Designing an antibody against ComF operon protein 2

A single tryptophan, the only one in the target sequence, sits on a helix at the site this antibody Fv addresses on ComF operon protein 2 from Sporolactobacillus. Charged and polar side chains surround it. Every structure and binding effect described here is a computational prediction, not something measured in a lab.

Target: MIIHNMMEDAVKDILEKQWGNLSISCYCSECKMDVLAMSLNRLKPHYIRNRAGMMYTKANLMTEQSRATILTAIVESSKVVSAHPCHR

Starting design: VH: EVQLLESGGGLVQPGGSLRLSCAASGFNFSAYGMSWVRQAPGKGLEWVSTIQTFENTTYDAESVKGRFTISRDNSKNTLYLQMNSLRAEDTAVYYCAKIKNPPLTPNFIEWFDPWGQGTLVTVSS VL: QSALTQPRSVSGSPGQSVTISCTGTRSDVEGYNIGSWYQQHPGKAPKVIIYDVSKRPSGVPDRFSGSKSGNTASLTISGLQAEDEADYYCSASKDNIFLFGGGTKVTVL

The predicted pose of the binder on its target:
Amino acid sequence: MIIHNMMEDAVKDILEKQWGNLSISCYCSECKMDVLAMSLNRLKPHYIRNRAGMMYTKANLMTEQSRATILTAIVESSKVVSAHPCHR
Amino acid sequence: EVQLLESGGGLVQPGGSLRLSCAASGFNFSAYGMSWVRQAPGKGLEWVSTIQTFENTTYDAESVKGRFTISRDNSKNTLYLQMNSLRAEDTAVYYCAKIKNPPLTPNFIEWFDPWGQGTLVTVSS
Amino acid sequence: QSALTQPRSVSGSPGQSVTISCTGTRSDVEGYNIGSWYQQHPGKAPKVIIYDVSKRPSGVPDRFSGSKSGNTASLTISGLQAEDEADYYCSASKDNIFLFGGGTKVTVL
């Protein structure tokens, strides 16, 4: 049985939209993946095991409040990654 | 001084293939999503395809799904559109465009700035 | 038959104001945000003149203004000038998918 954290899809989508707007020292794919991972670790996971739960989670993440929470995690993570890029 | 320059347009027969390129300069190409938008002669604008900053994240208009493939090479600052199974209705000027989002807000309304000058694709017998 | 409805043309004399509407009335436009306007002179590429509903890029005169009420966005050109004669397109977006209106030709009399 496979479970999936639906926040991975939501955070990835918002990060893609805001990547160029972040004040980060390096925009390489490794730094982007670090921002993604760190953002997910700052957020409450939402695990599901079927597609019906996937639709429900996407509807919840369309609220302005949910998007703002995710964006805050991304911005905070970008500050950490910008200060200490791991590919150095 | 952001510049987008399309190339690869030309005359092709129905059923044929063509690959368009868009050379980008003056900005960090890898930081932004990119789109192709087309305009048939004397007609309006039609969105064709989008690729985001994760290279595997692509979106296609229903009219081109399965026939066109958007791709990017961030090491060459180049956007591509592979067009297969071309039809007469694909005749248009094809523009590449850079996607922007409002900075750091929860309300995301995407727009295109800038656009390239376009490359003409003519699909005719 | 664009999913976003614009008038085919509008006209005005120099110094007057014209307003172009852009309405999403079909069910397949639900969830899209109408938020950008593009100006296109003949033979030229489109250029954004309004983004995020009402904001202007640097270099766009303040006689161009945008607004939205419900599912209708509006572009107003006040103090109409000869160089404003062009085609104007509204656009809506939802998660990297885009729609355009059919375009409006502005004629300066």
């Amino acid at each position: 049985m496979i479970i999936h954290n639906m926040m991975e899809d939501a955070v990835k989508d918002i990060l893609e939209k805001q990547w160029g707007n972040l004040s980060i020292s390096c925009y390489c794919s490794e730094c982007k993946m670090d921002v993604l991972a760190m953002s997910l670790n700052r957020l409450k996971p939402h695990y599901i095991r079927n597609r019906a739960g996937m639709m429900y989670t996407k509807a919840n993440l369309m609220t302005e409040q949910s998007r703002a929470t995710i964006l805050t995690a991304i911005v905070e993570s970008s500050k950490v990654v910008s200060a200490h890029p791991c590919h150095r | 001084e952001v510049q987008l320059l399309e190339s690869g347009g030309g005359l092709v027969q129905p059923g044929g293939s063509l690959r368009l390129s868009c050379a980008a300069s003056g900005f960090n190409f890898s930081a932004y999503g990119m789109s192709w938008v087309r305009q048939a002669p004397g007609k309006g604008l039609e969105w064709v395809s989008t690729i985001q900053t994760f290279e595997n994240t692509t979106y296609d208009a229903e009219s081109v799904k399965g026939r066109f493939t958007i791709s990017r090479d961030n090491s060459k600052n180049t956007l591509y559109l592979q067009m297969n199974s071309l039809r007469a209705e694909d005749t248009a000027v094809y523009y590449c465009a850079k996607i922007k989002n409002p900075p750091l807000t929860p309300n995301f309304i995407e727009w295109f700035d800038p656009w390239g000058q376009g490359t003409l694709v003519t699909v005719s017998s | 038959q664009s999913a976003l409805t614009q008038p085919r043309s509008v006209s005005g004399s120099p110094g007057q104001s014209v307003t172009i509407s852009c309405t999403g009335t079909r069910s397949d436009v639900e969830g899209y945000n109408i938020g950008s306007w593009y100006q296109q002179h003949p033979g030229k590429a489109p250029k954004v003149i309004i983004y995020d509903v009402s904001k202007r890029p640097s270099g766009v005169p303040d006689r161009f203004s945008g607004s939205k009420s419900g599912n209708t966005a509006s572009l107003t050109i006040s103090g109409l000038q000869a160089e404003d004669e062009a085609d104007y397109y509204c656009s809506a977006s939802k998660d990297n998918i885009f729609l355009f209106g059919g375009g409006t030709k502005v004629t300066v009399l």

Numbering runs sequentially along each chain. The tryptophan is target W19, in a helical stretch from K12 to N21. The antibody's CDR-H1 loop lies by target G20 and Y27, CDR-H2 by E16 and K32, and CDR-H3 reaches across K17, Q18 and N21 to the helix carrying R67. Each round applies one or more swaps to the working design, the best so far, and is judged against it.

Round 1. Heavy-chain N107Q lengthens a CDR-H3 residue that only grazes target E64 and R67. The swap is predicted to be neutral and is not kept. Glutamine reaches far enough to hydrogen-bond with E64, but that apparently adds little.

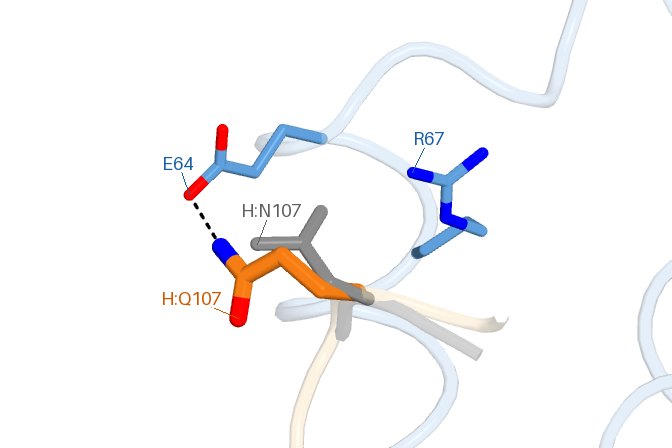
Heavy-chain N107Q near target E64 and R67, with the old side chain gray, the new one orange and target residues blue. Here and below, any dashes link polar atoms that lie close in one sampled model; the description keeps to bonds found in a majority of the models.

Round 2. Heavy-chain T57G+N107L changes the same asparagine along with a CDR-H2 threonine that hydrogen-bonds to target K12 and rests against E16. The pair is predicted to be harmful. L107 settles against target K17 and Q18, but glycine cannot bond to K12 as threonine did, and light-chain D95 loses its salt bridge to K17. The polar losses may outweigh the new packing.

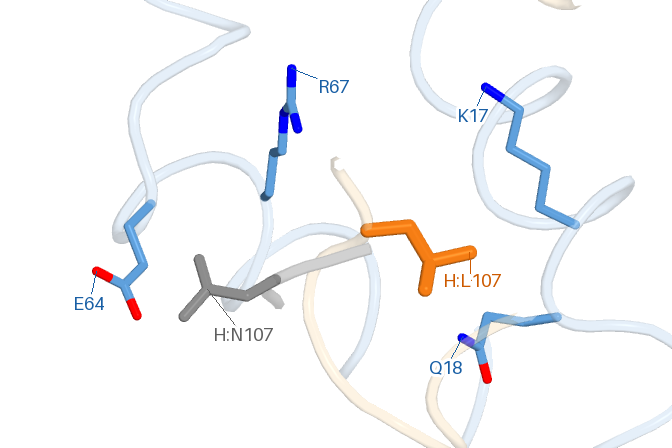
Heavy-chain N107L with target K17, Q18, E64 and R67.

Round 3. Heavy-chain N101R+P103A alters CDR-H3, where N101 hydrogen-bonds with the target's K17 backbone and N21, and P103 leans on N21. The predicted effect is strongly deleterious. No reliable bound arrangement emerges, so there are no new contacts to interpret. A long, positive arginine may be unwelcome beside K17, though the loss of proline could also matter.

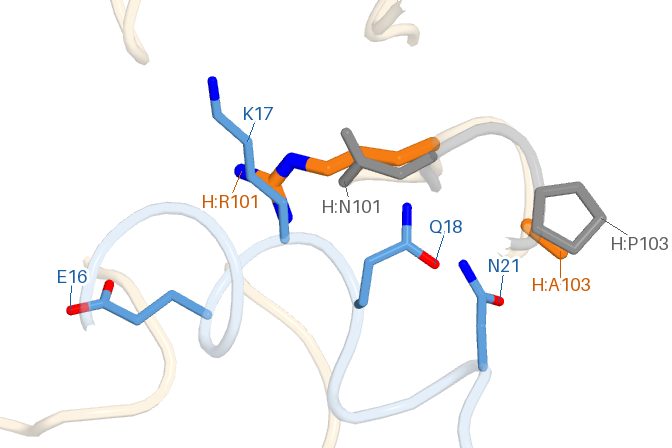
Heavy-chain N101R+P103A with target E16, K17, Q18 and N21.

Round 4. Heavy-chain A31G+T105S trims a methyl group from each position. A31 makes a backbone-to-backbone hydrogen bond with target G20 and touches Y27, while T105 brushes Q18 and L71. This pair is predicted to be beneficial and enters the working design. G31 keeps the G20 bond but leaves Y27, and S105 remains peripheral. Heavy-chain Y32 gains a hydrogen bond to target N21 and heavy-chain T53 one to the E16 backbone, while N101 loses its bonds. The loops may be seating better, but neither swap can take sole credit.

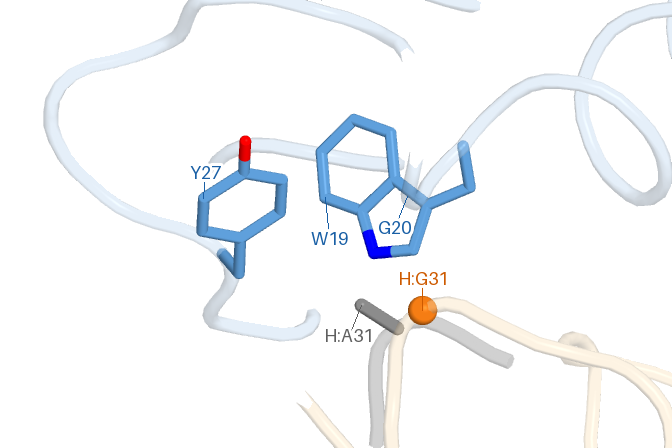
Heavy-chain A31G beside target W19, G20 and Y27.

Round 5. Heavy-chain S105Y puts an aromatic ring where serine skims target Q18 and L71. The prediction is a harmful one, so serine stays. Tyrosine makes no closer contact, and heavy-chain Y32 loses its bond to target N21. The extra bulk probably shifts the loops without offering anything in return.

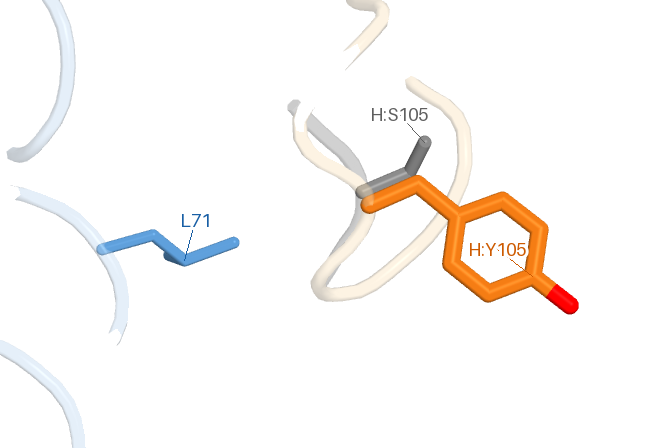
Heavy-chain S105Y near target L71.

Round 6. Light-chain D95G removes a CDR-L3 aspartate that forms a salt bridge with target K17 but also lies near the negative D13. The swap is predicted to be harmless, with no gain to carry forward. Glycine hardly reaches K17, and light-chain N96 picks up a hydrogen bond to target E16. The lost attraction may be offset by that bond and by relief from repulsion.

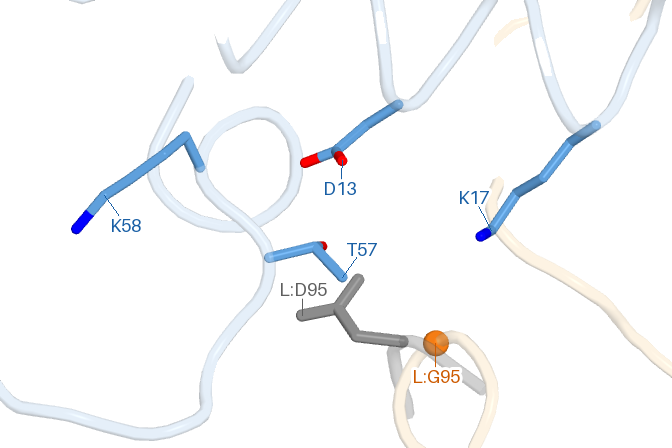
Light-chain D95G with target D13, K17, T57 and K58.

Round 7. Heavy-chain G31A+N107D restores alanine at the backbone contact with target G20 and puts an acid where asparagine grazes E64. Together they are predicted to be deleterious. A31 touches Y27 again, but the Y32 and T53 bonds gained in round 4 vanish, and D107 finds no lasting partner. Either the returning methyl group or a negative charge near E64 could be responsible.

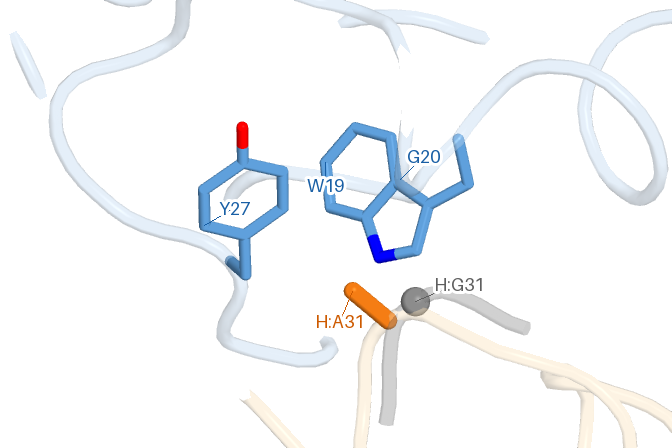
Heavy-chain G31A beside target W19, G20 and Y27.

Round 8. Heavy-chain L104P replaces a CDR-H3 leucine whose backbone hydrogen-bonds to target Q18 and which lies against N21. It is predicted to be harmful. Proline touches target L71 instead and gives up both interactions. With no backbone NH and a constrained ring, it likely cannot meet Q18 in the same way.

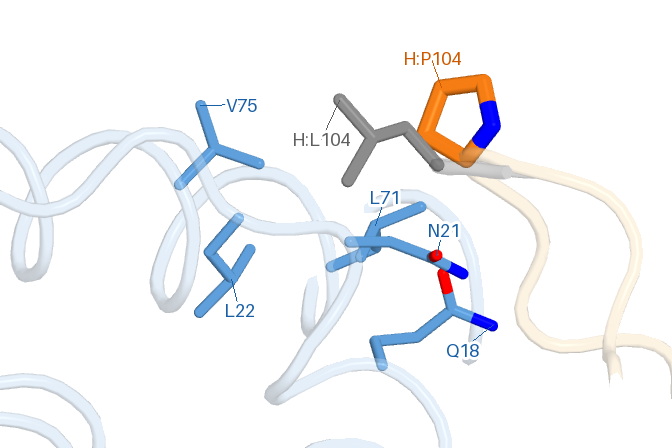
Heavy-chain L104P among target Q18, N21, L22, L71 and V75.

Round 9. Heavy-chain P103S+L104P moves the proline one step along the loop, changing residues that rest on target N21 and, at 104, bond to Q18. This combination is also predicted to be deleterious. Both new residues make only glancing contact, and the Q18 bond from 104 is again missing. Given round 8, L104P may be enough to explain the result.

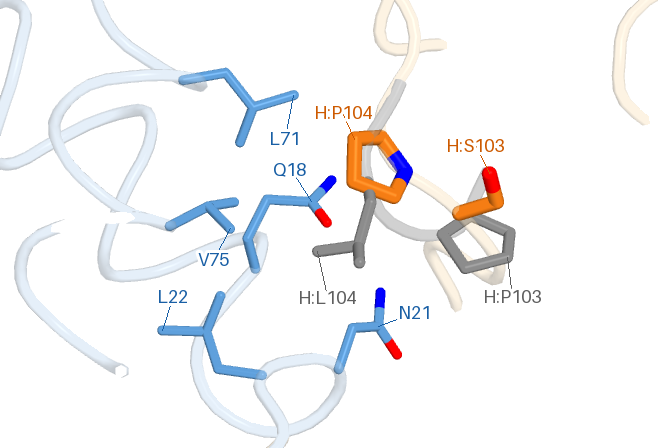
Heavy-chain P103S+L104P among target Q18, N21, L22, L71 and V75.

Round 10. Heavy-chain P102N exchanges a CDR-H3 proline whose backbone hydrogen-bonds to target Q18. The change is predicted to be harmful. N102 holds no consistent target contact, L104 loses its own Q18 bond, and P103 slides from N21 to Q18. Asparagine seems unable to hold this stretch of loop in place.

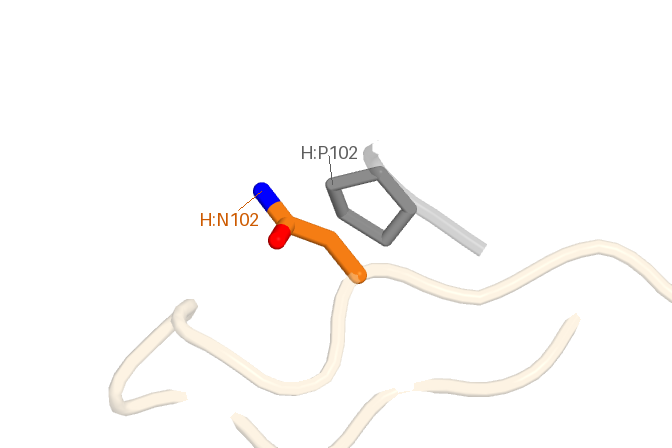
Heavy-chain P102N, with no target residue close enough to draw.

Round 11. Light-chain D95E lengthens the acid that pairs with target K17 near D13. Its predicted effect is neutral, and aspartate remains. Glutamate forms a salt bridge with target K58 instead, while heavy-chain T57 loses its bond to K12. Trading one lysine partner for another appears to bring no net benefit.

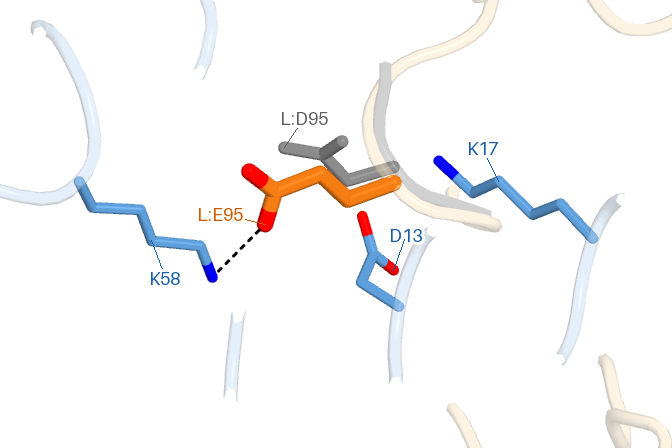
Light-chain D95E with target D13, K17 and K58.

Round 12. Heavy-chain F54L shrinks a CDR-H2 side chain nestled among target K12, L15, E16 and K32. The swap is predicted to be deleterious. Leucine contacts E16, K32 and M33 and gains a backbone bond to E16, but it leaves K12 and L15, and heavy-chain T57 lets go of K12. The broad ring probably better covers a surface formed by leucine and the carbon stems of charged residues.

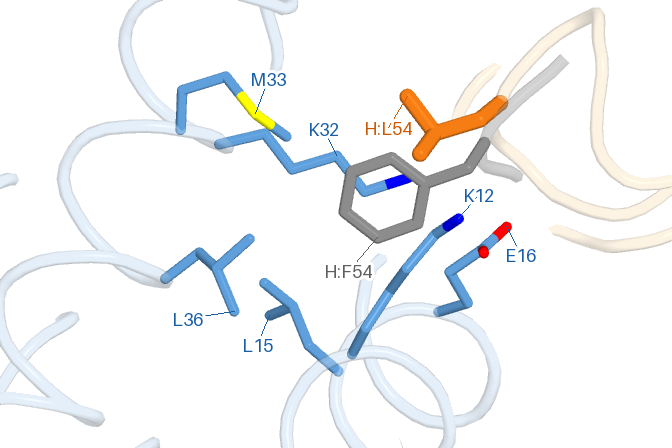
Heavy-chain F54L among target K12, L15, E16, K32, M33 and L36.

Round 13. Heavy-chain G31A+L104F enlarges the glycine bonded to target G20 and the leucine that meets Q18 and N21. The pair is predicted to be harmful. F104 keeps the Q18 bond but moves from N21 to V75. As in round 7, A31 regains Y27 while the Y32 bond to N21 and the T53 bond to E16 disappear. That recurrence casts suspicion on alanine without clearing phenylalanine.

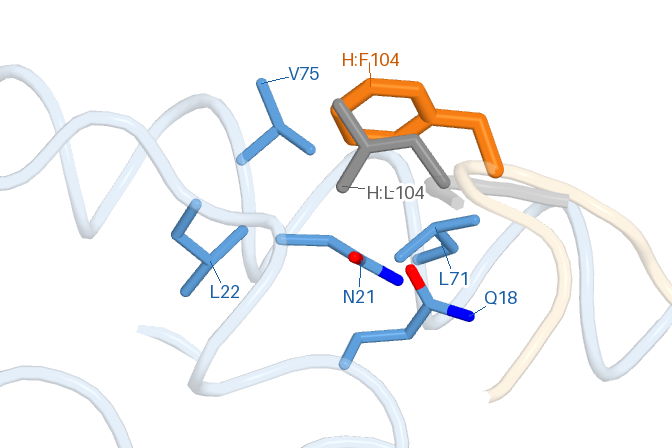
Heavy-chain L104F among target Q18, N21, L22, L71 and V75.

Round 14. Heavy-chain P106F replaces a CDR-H3 proline that sits against target R67 and A68 and hydrogen-bonds to R67 through its backbone. A deleterious effect is predicted. Phenylalanine touches the same residues but loses the bond, and heavy-chain Y32 and L104 lose their hold on target N21. Proline's compact ring likely helps position the loop against this helix.

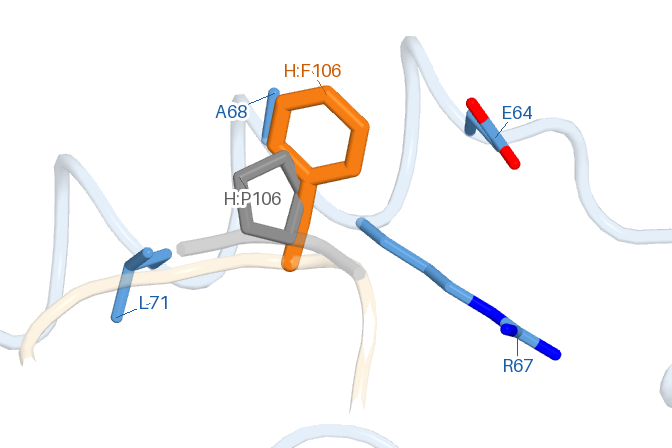
Heavy-chain P106F with target E64, R67, A68 and L71.

Round 15. Heavy-chain P102I returns to the proline whose backbone bonds to target Q18. Isoleucine is predicted to be helpful and joins the working design. The Q18 bond survives, heavy-chain N101 now hydrogen-bonds to the target's K17 backbone and N21, and heavy-chain F108 shifts from target M62 to A59. The new side chain adds no packing on the target, so its effect is probably indirect. A branched, nonpolar residue may support the loop where asparagine does not.

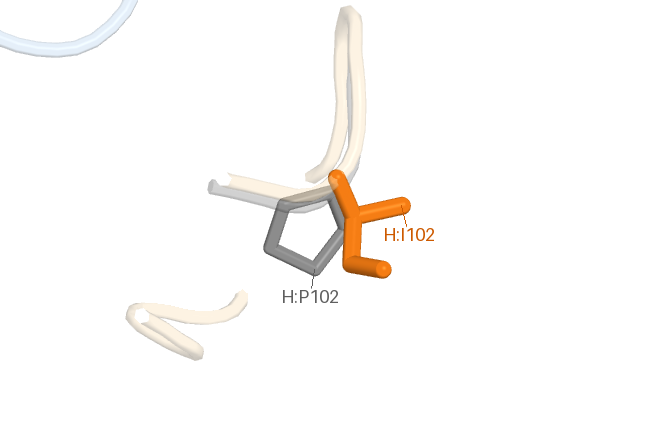
Heavy-chain P102I, with no target residue near enough to be shown.

Round 16. Heavy-chain Y32V+L104F changes the CDR-H1 tyrosine that hydrogen-bonds to target G20 and N21, plus the leucine against Q18 and N21. The combination is predicted to be deleterious. F104 keeps the Q18 bond and spreads over N21, L22 and V75, but V32 falls out of contact and I102 loses its Q18 bond. Valine lacks tyrosine's reach and hydroxyl, a plausible cause, although the swaps are not separated.

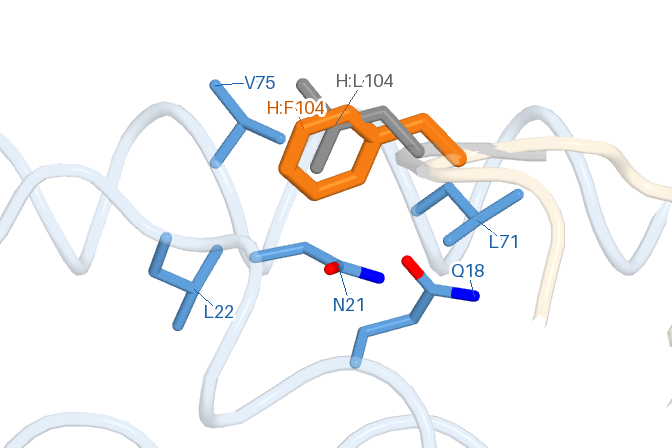
Heavy-chain L104F with target Q18, N21, L22, L71 and V75.

Round 17. Heavy-chain P103S, this time alone, replaces the proline resting on target N21. It is predicted to be harmless but no better, and proline stays. Serine lies against N21 too, so the ring seems dispensable here. That fits L104P being the problem in round 9.

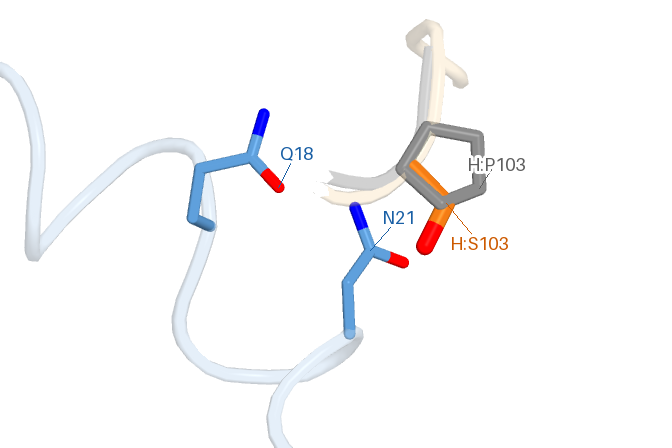
Heavy-chain P103S beside target Q18 and N21.

The best design overall comes from round 15 and carries heavy-chain A31G+P102I+T105S. It is predicted to be a large improvement on the start, with a confidently modelled interface.

Final design: VH: EVQLLESGGGLVQPGGSLRLSCAASGFNFSGYGMSWVRQAPGKGLEWVSTIQTFENTTYDAESVKGRFTISRDNSKNTLYLQMNSLRAEDTAVYYCAKIKNIPLSPNFIEWFDPWGQGTLVTVSS VL: QSALTQPRSVSGSPGQSVTISCTGTRSDVEGYNIGSWYQQHPGKAPKVIIYDVSKRPSGVPDRFSGSKSGNTASLTISGLQAEDEADYYCSASKDNIFLFGGGTKVTVL

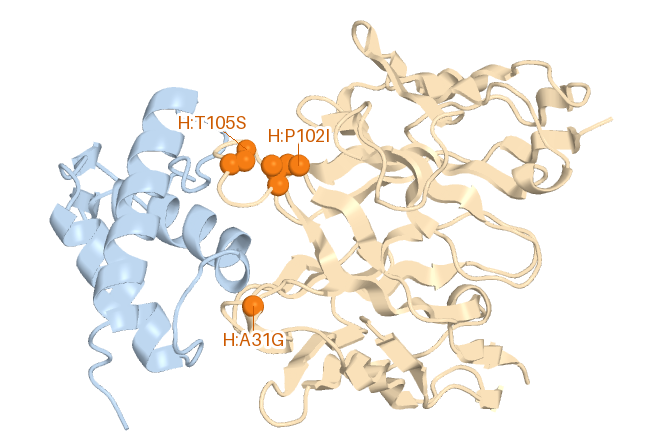
The final complex, with the target pale blue, the antibody pale orange and side chains that differ from the start as orange spheres.

The predictions favor a binder that meets the target's K12 to N21 stretch with well-placed hydrogen bonds, many involving backbone atoms. In heavy-chain CDR-H3, that means nonpolar isoleucine at 102 and leucine at 104 presenting their backbones to target Q18, asparagine at 101 by K17 and N21, and proline at 106 against R67. Heavy-chain F108 covers target I14, K17 and R67, though it is never varied.

Elsewhere on the heavy chain, they favor an aromatic ring at 54 over target K12, L15, E16 and K32, with T53 and T57 supplying polar contacts nearby. Tyrosine at 32 serves target G20 and N21. Small residues at 31 and 105 are favored as a pair, and glycine at 31 is never tested alone.

There is some predicted freedom at the edges: heavy-chain 103 accepts serine, heavy-chain 107 glutamine, and light-chain 95 glycine or glutamate. On the heavy chain, the predictions argue against asparagine at 102, proline at 104, leucine at 54, large rings at 105 or 106, and above all N101R+P103A. Extra contacts count for little in these models when they come at the expense of the bonds to target Q18 and N21.